The binder in this study covered a largely helical surface on a DUF6455 domain-containing protein from Alphaproteobacteria. That surface comprised a helix near the N-terminus, a later helix and the loop-rich stretch between them, with nonpolar side chains set among charged and polar ones.

Target sequence: MRWIDRLNERAELMGRMMETIGALNAAPHGMLAASELRLAAHRCLNCRQAEECLSWLDTHAGGADAAPDLCPNAALFADWKTRL

The binder was a nanobody, numbered here sequentially along its chain, and it began as: QVQLVESGGGSVQAGGSLRLSCAASGYTALRANMAWFRQAPGKGDERVAVILLIFDATNYADSVKGRFTISQDNAKNTVYLQMNSLKPEDTALYYCASLSLGSPPDDYDNWGQGTQVTVSS

In silico complex, binder last:
């Protein structure tokens, strides 16, 4: 797998997680800095549980209150939601 | 929601340079990547360059590698395509597209109308 394809895959997973747990709503209010988004993306890039992440997302398409414990961004995303 | 407007096209002689811009306006939800495509008459669409915005990582089609450079200016919500050493075969309608964060790769959901580039020999 080319490294650019891996970046695209992990950006997709991160975006789906943010949407599923309601963390994307912070962006329209200008509450997310570029550095925070880059941090979250790099954590997702280095995550070794992408298959478990995808499975969780597929079973929670209707939404969830928080990211699963397997997600390296769970605490960060919880913090972003407190800003809403 | 997002509206993409290209500019910077025109006519140039072979060996010349042009710089295209793709400005995003309207509701600017988080974007995973933006890409430049081109369509020459009688040919299918070709993605010539892509930039993964959060990672600032780029990729190019072999046909333009070394000659074209994609870049971003986040403060202006704008992506650029610097085209150097232009050839007649680069003649095409150039248009940009964006992919929302969380969408499947290559499932672009916003498209510009394009800007014409004509390279004469």
């Amino acid at each position: 797998m080319r490294w650019i394809d891996r970046l695209n895959e992990r950006a997709e997973l991160m975006g789906r997680m943010m949407e599923t747990i309601g963390a994307l709503n912070a962006a329209p209010h200008g509450m997310l800095a570029a550095s925070e988004l880059r941090l979250a993306a790099h954590r997702c890039l280095n995550c070794r549980q992408a298959e478990e992440c995808l499975s969780w997302l597929d079973t929670h398409a209707g939404g969830a209150d928080a990211a699963p414990d397997l997600c390296p961004n769970a605490a960060l995303f919880a913090d972003w939601k407190t800003r809403l | 929601q997002v509206q993409l407007v290209e500019s910077g096209g025109g006519s140039v002689q072979a060996g010349g340079s042009l710089r295209l811009s793709c400005a995003a306006s309207g509701y600017t939800a988080l974007r995973a990547n933006m890409a430049w495509f081109r369509q020459a008459p009688g040919k299918g669409d070709e993605r010539v360059a892509v930039i993964l915005l959060i990672f600032d990582a780029t990729n190019y089609a072999d046909s333009v590698k070394g000659r074209f450079t994609i870049s971003q200016d986040n403060a202006k919500n704008t992506v650029y395509l610097q085209m150097n050493s232009l050839k007649p075969e680069d003649t095409a309608l150039y248009y940009c597209a964006s992919l929302s964060l969380g969408s499947p790769p290559d499932d672009y959901d916003n498209w510009g109308q394009g800007t014409q580039v004509t390279v004469s020999s």

Every structure was a computer model, and effects on binding were predicted by evaluating those models, with nothing measured.

At the start, the binder's CDR1 lay against the target's Ala27, Pro28 and Leu37. CDR2 bridged the two helices, reaching Ile4 and Leu7 on one and Arg38, Ala41, His42 and Leu45 on the other. CDR3 followed the N-terminal helix from Asn8 to Gly15. Each candidate was built from the best design so far and compared with it. All mutations were in the binder.

The first candidate combined L52Y in CDR2 with G102L and P104R in CDR3. Leu52 had packed against the target's Ile4, Leu7 and Asn8, while Gly102 and Pro104 only grazed the same helix. Predicted binding was much weaker. The nanobody shifted, Tyr52 lost Asn8, and hydrogen bonds to the target's Asn8 and Arg38 disappeared. Leu102 met Gly15, but Arg104 found no lasting partner. Added bulk may have displaced the binder, though no single mutation could be blamed.

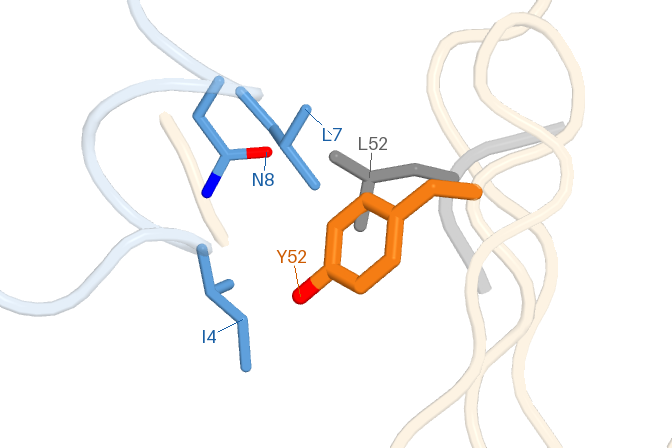
L52Y beside the target's Ile4, Leu7 and Asn8, with the old side chain gray, the new one orange and target residues blue. Each close-up shows one of several predicted models, with close polar atoms joined by dashes; a bond that most other predictions lack is treated as absent in the text.

Next, L52K replaced the same leucine, while S103N and P104S changed residues that brushed the target's Glu12. This set was predicted to weaken binding greatly. Lys52 still lay on Ile4 and Leu7 and hydrogen-bonded to Asn8, but the binder's Asn33 lost its own bond to Asn8. Placing a charge against nonpolar side chains may have been costly.

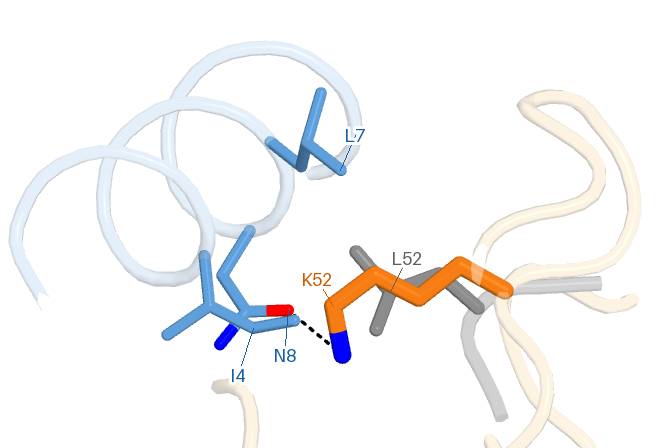
L52K with the target's Ile4, Leu7 and Asn8.

N33E, T58S and S103D were tried together. Asn33 in CDR1 had hydrogen-bonded to the target's Asn8, whereas Thr58 and Ser103 skimmed Ile4 and Glu12, respectively. Predicted binding was reduced. Glu33 hardly reached Asn8, and Asp103 sat near the like-charged Glu12. Either the missing bond or repulsion could have contributed.

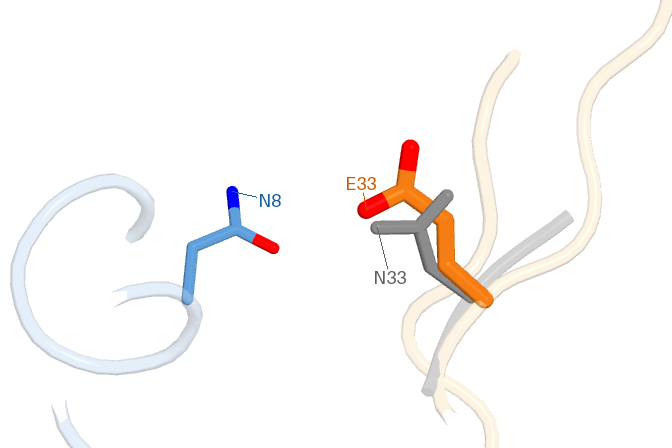
N33E and the target's Asn8.

Another candidate paired L101V with S103T in CDR3, where Leu101 had rested on the target's Ala11, Met14 and Gly15 and Ser103 had lain at the edge of Glu12. Predicted binding fell sharply. No reliable complex emerged, so contacts could not explain the result. Valine may have been too short, or two side chains branched next to the backbone may have strained the loop.

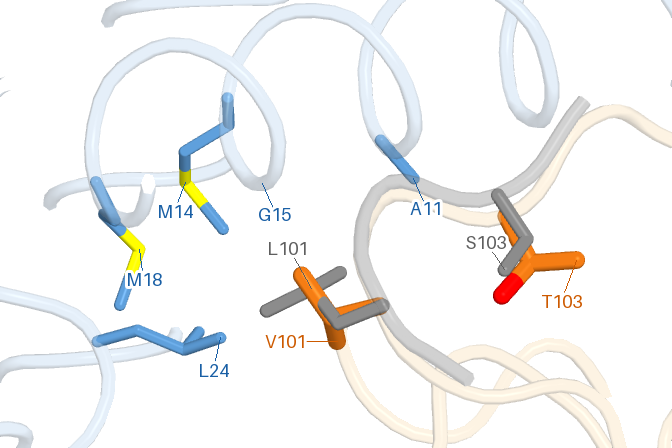
L101V and S103T with the target's Ala11, Met14, Gly15, Met18 and Leu24.

I54L moved a branch point in a CDR2 side chain. Ile54 had packed on the target's Arg38 and hydrogen-bonded to it through the backbone. Predicted binding was improved, and this became the best design so far. Leu54 settled against Leu37 and Ala41, and the binder's Leu101 gained Met18. Leucine's shape probably suited this nonpolar patch well enough to offset losses that included the hydrogen bonds to Arg38 and Asn8.

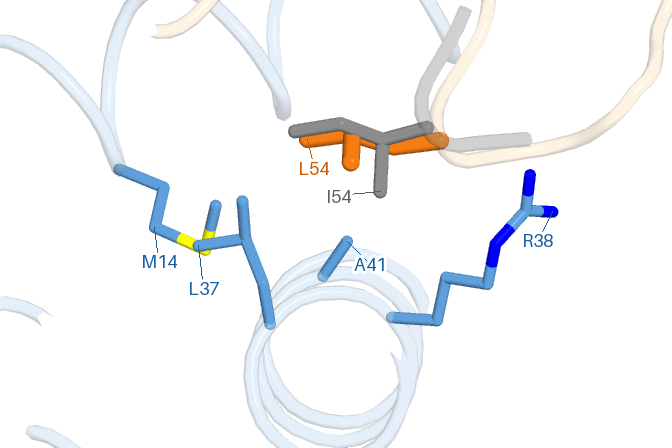
I54L among the target's Met14, Leu37, Arg38 and Ala41.

On that background came L30Y and L53E. Leu30 had touched the target's Leu37, and the backbone of Leu53 had hydrogen-bonded to Arg38. Predicted binding was essentially unchanged, and neither mutation was kept. Tyr30 hydrogen-bonded to His29 and the backbone of Ala27 and Pro28, while Glu53 formed a salt bridge with Arg38. Such bonds replace bonds to water, which may explain why they brought no net gain.

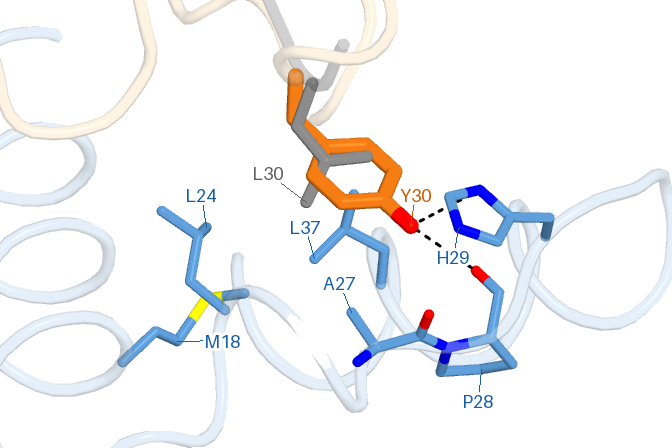
L30Y with the target's Met18, Leu24, Ala27, Pro28, His29 and Leu37.

F55I and A57V both altered CDR2. Phe55 had spanned the target's Leu7, Ala41, His42 and Leu45, and Ala57 had lightly touched Ile4 and Leu7. The pair left predicted binding far weaker. Ile55 retained only Leu7 and His42, and the new packing of Val57 on Trp3 and Leu7 apparently could not compensate.

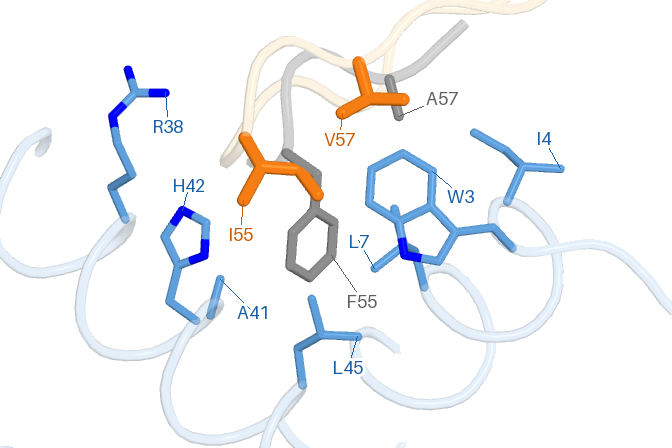
F55I and A57V with the target's Trp3, Ile4, Leu7, Arg38, Ala41, His42 and Leu45.

F55L changed that helix-spanning phenylalanine alone. It was predicted to weaken binding severely. Leu55 held on to the target's Leu7, Ala41 and His42 but fell short of Leu45. Being hydrophobic was evidently not enough here, and the ring's reach and flat face were probably what filled the space between the helices.

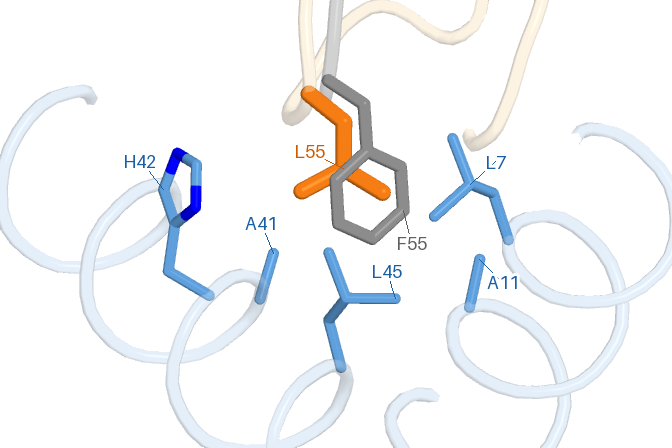
F55L with the target's Leu7, Ala11, Ala41, His42 and Leu45.

S103G removed a CDR3 side chain that had only slight contact with the target's Glu12. Predicted binding stayed about the same, and serine was retained. Gly103 remained marginal to the interface, suggesting that the hydroxyl had contributed little.

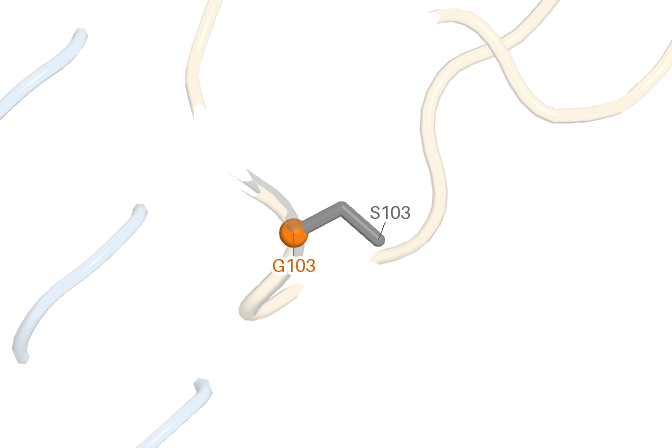
S103G, with no target residue near enough to be drawn.

R31I in CDR1 was then combined with P104S and P105V in CDR3. Arg31 had lacked a consistent partner, Pro104 had grazed the target's Glu12, and Pro105 had packed on Asn8. Predicted binding was stronger, and all three were carried forward. Ile31 reached the target's Leu32, Val105 kept Asn8, and the binder's Asn33 regained its hydrogen bond to Asn8. Ser104 stayed peripheral. The new hydrophobic contact was a plausible source of the gain, as was a loop freed of its prolines.

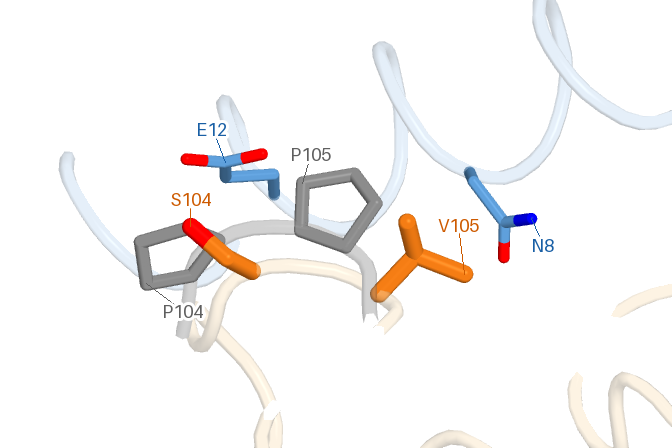
P105V and P104S near the target's Asn8 and Glu12.

The updated design received S103G and D106H. Ser103 still just skirted the target's Glu12, and Asp106 made no persistent contact. This combination reduced predicted binding. Gly103 stayed at the margin and His106 did not engage the target, so the contacts offered no clear explanation.

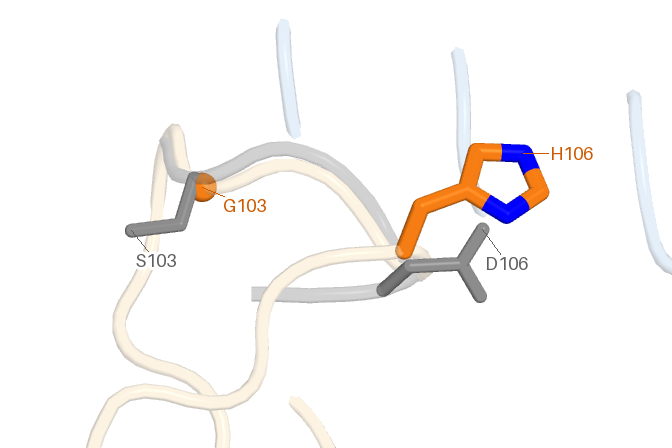
S103G and D106H, with no target residue close enough to appear.

L52I and F55R changed the CDR2 residues that shared the target's Leu7, with Leu52 also covering Ile4 and Asn8, and Phe55 covering Ala41, His42 and Leu45. Predicted binding was greatly reduced. The complex could not be modelled with confidence. A charged arginine in the ring's largely nonpolar site was a likely cause, although isoleucine's part was unknown.

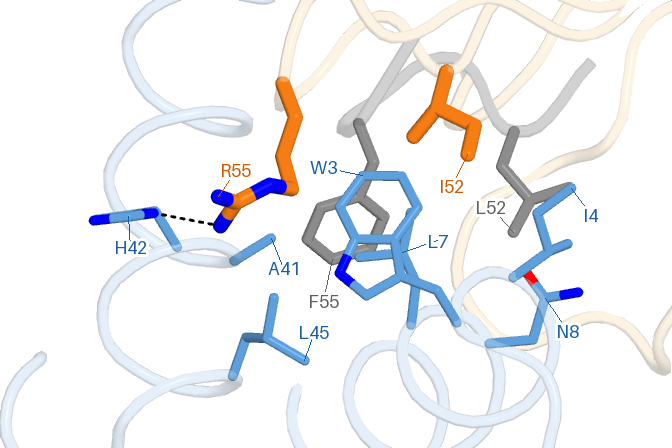
F55R and L52I with the target's Trp3, Ile4, Leu7, Asn8, Ala41, His42 and Leu45.

Y27D was paired with F55A. Tyr27 in CDR1 had packed on the target's Asn25 and hydrogen-bonded to its backbone, while Phe55 bridged the helices. Predicted binding became much weaker. Asp27 made no stable contact, and Ala55 touched only Leu7. Given the F55L result, losing the ring could have been sufficient, leaving the importance of Tyr27 unresolved.

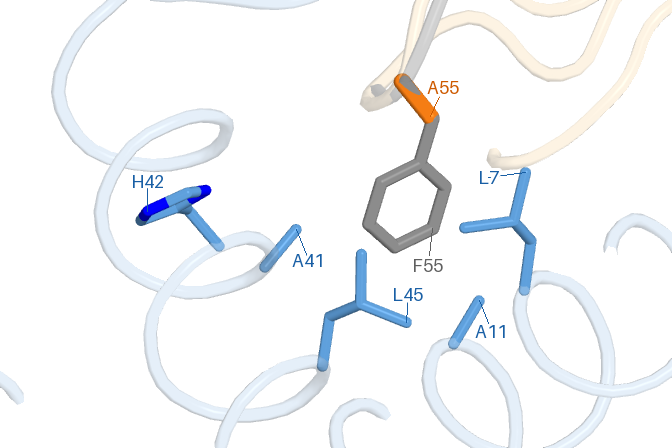
F55A with the target's Leu7, Ala11, Ala41, His42 and Leu45.

A29Y and L30Y placed neighboring tyrosines in CDR1. Ala29 had skimmed the target's Pro28, His29, Met31 and Leu37, and Leu30 had come to rest on Leu24. Together they were predicted to weaken binding. Tyr29 took over Leu24, while Tyr30 bonded to the backbone of Ala27 and Pro28 and packed on Ala27, Met31 and Leu37. Since Tyr30 had appeared earlier without a net penalty, the second ring may have forced a less favorable arrangement.

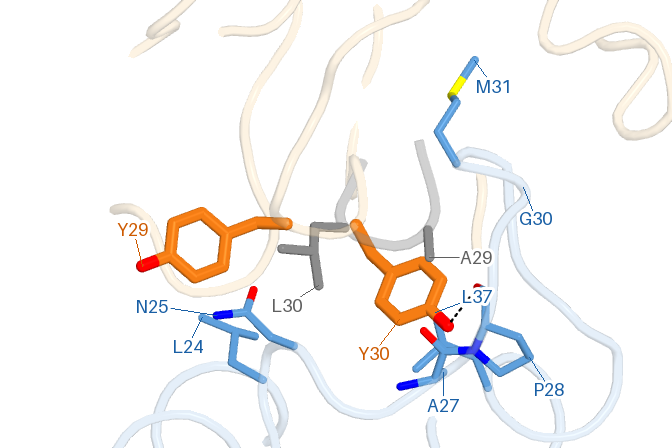
L30Y and A29Y with the target's Leu24, Asn25, Ala27, Pro28, Gly30, Met31 and Leu37.

L99T and D106H altered CDR3 residues that had no regular contact with the target. The pair improved predicted binding and joined the best design so far. Thr99 remained out of contact, but His106 now packed on the target's Asn8 and Val105 extended to Ala11 and Glu12, although Leu101 lost Met18. D106H had fared differently alongside S103G, so its value seemed to depend on context. Thr99 may have helped by reshaping the loop.

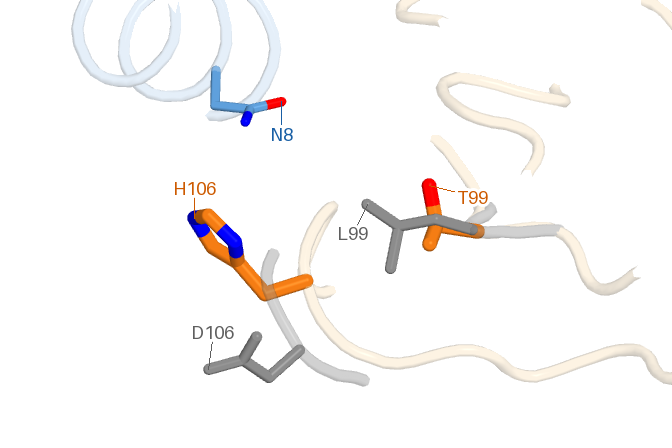
D106H and L99T with the target's Asn8.

L53R put a charge where Leu53 had by then packed on the target's Leu32. Predicted binding was weaker. Arg53 made a backbone hydrogen bond to Arg38 but left Leu32, as did the binder's Ile31 and Met34. The mutation probably broke up a hydrophobic cluster around that target leucine.

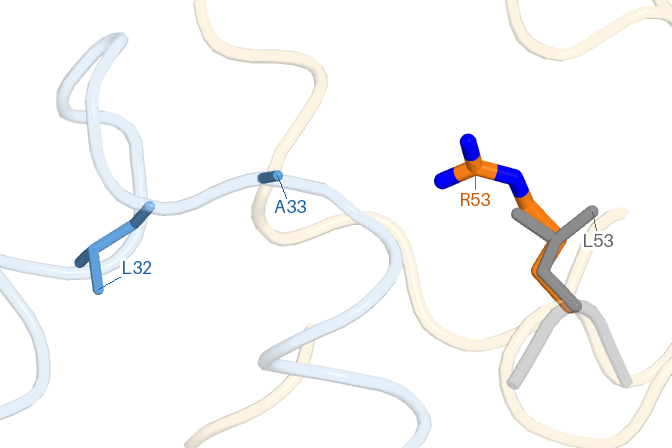
L53R beside the target's Leu32 and Ala33.

N59P was tested with S103G. Asn59 in CDR2 had hydrogen-bonded to the target's Arg2 and packed on Ile4, while Ser103 still bordered Glu12. There was no appreciable change in predicted binding, and the pair was not adopted. Pro59 kept Ile4 but lost Arg2, and Ser104 gained a hydrogen bond to Glu12. The Arg2 bond was either dispensable or offset by the new one.

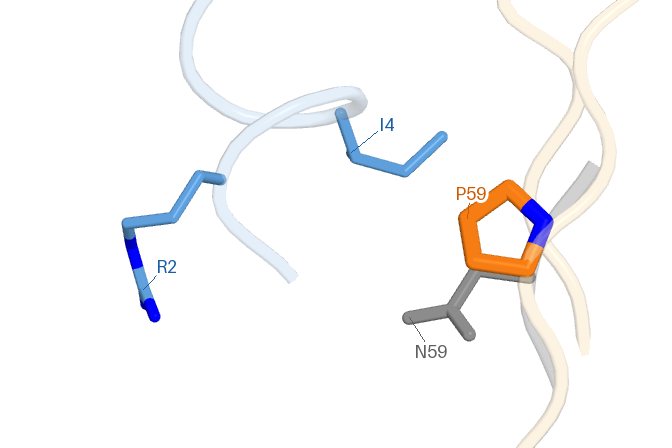
N59P with the target's Arg2 and Ile4.

L54V shortened the leucine that now lay against the target's Ala33, Leu37, Arg38 and Ala41. Predicted binding was reduced. Val54 had the same partners, but the binder's Leu52 and Asn59 both lost Ile4. Valine, like the original isoleucine, branches next to the backbone, and that shape probably seated CDR2 less well than leucine did.

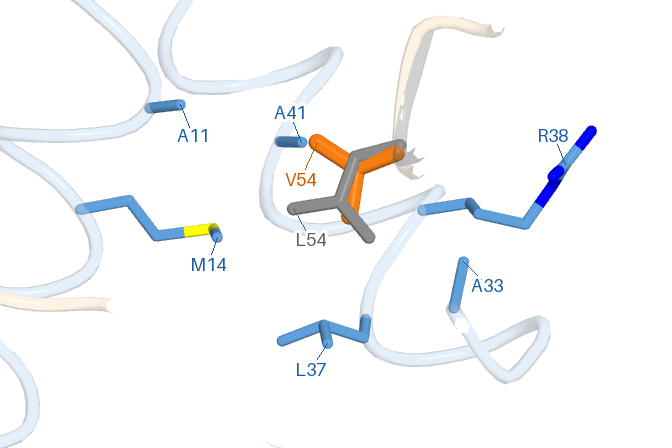
L54V among the target's Ala11, Met14, Ala33, Leu37, Arg38 and Ala41.

G102L added a side chain where Gly102 had passed close to the target's Gly15, Glu19 and Leu24. This mutation was predicted to weaken binding. Leu102 reached Leu24, but its neighbor Leu101 lost Met14 and Gly15. Glycine's small size or flexibility probably let CDR3 lie close to the helix, and the same mutation may have contributed to the first candidate's decline.

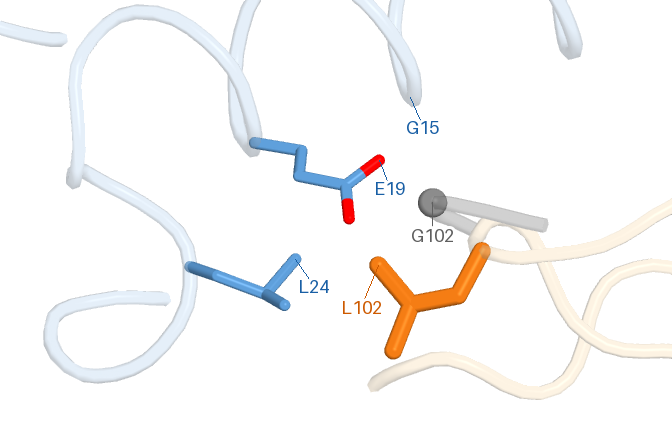
G102L with the target's Gly15, Glu19 and Leu24.

The best design overall carried R31I, I54L, L99T, P104S, P105V and D106H. Its interface was modelled with confidence, and its predicted binding was far stronger than that of the starting nanobody.

Final sequence: QVQLVESGGGSVQAGGSLRLSCAASGYTALIANMAWFRQAPGKGDERVAVILLLFDATNYADSVKGRFTISQDNAKNTVYLQMNSLKPEDTALYYCASTSLGSSVHDYDNWGQGTQVTVSS

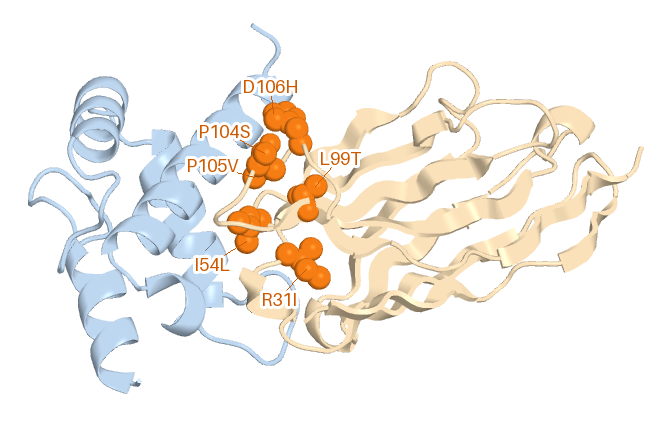
The whole final complex, with the target pale blue, the binder pale orange and side chains that differ from the start as orange spheres.

For this target, the predictions favored a well-fitted hydrophobic CDR2. The clearest preferences were for the binder's Phe55, reaching from the target's Leu7 to Leu45, and Leu54, against Leu37 and Ala41. Nonpolar residues at binder positions 31 and 53 suited the target's Leu32, which Met34 and the framework residues Asn74 and Asn77 also contacted. Along the N-terminal helix, the favored design kept Leu52 on Ile4 and Leu7, Leu101 on Met14 and Gly15, and glycine at 102. It surrounded the target's Asn8 with a hydrogen-bonding Asn33 and the packing of Val105 and His106, with Thr99 away from the interface. Among these, only positions 53, 54, 55 and 102 were changed alone, so the other preferences were less certain.

The predictions argued against smaller side chains at 54 or 55, bulk at 102, and positive charge within the hydrophobic patches. Extra hydrogen bonds or a salt bridge did not guarantee better predicted binding, and a new contact was a poor trade when it pulled neighboring residues off the target.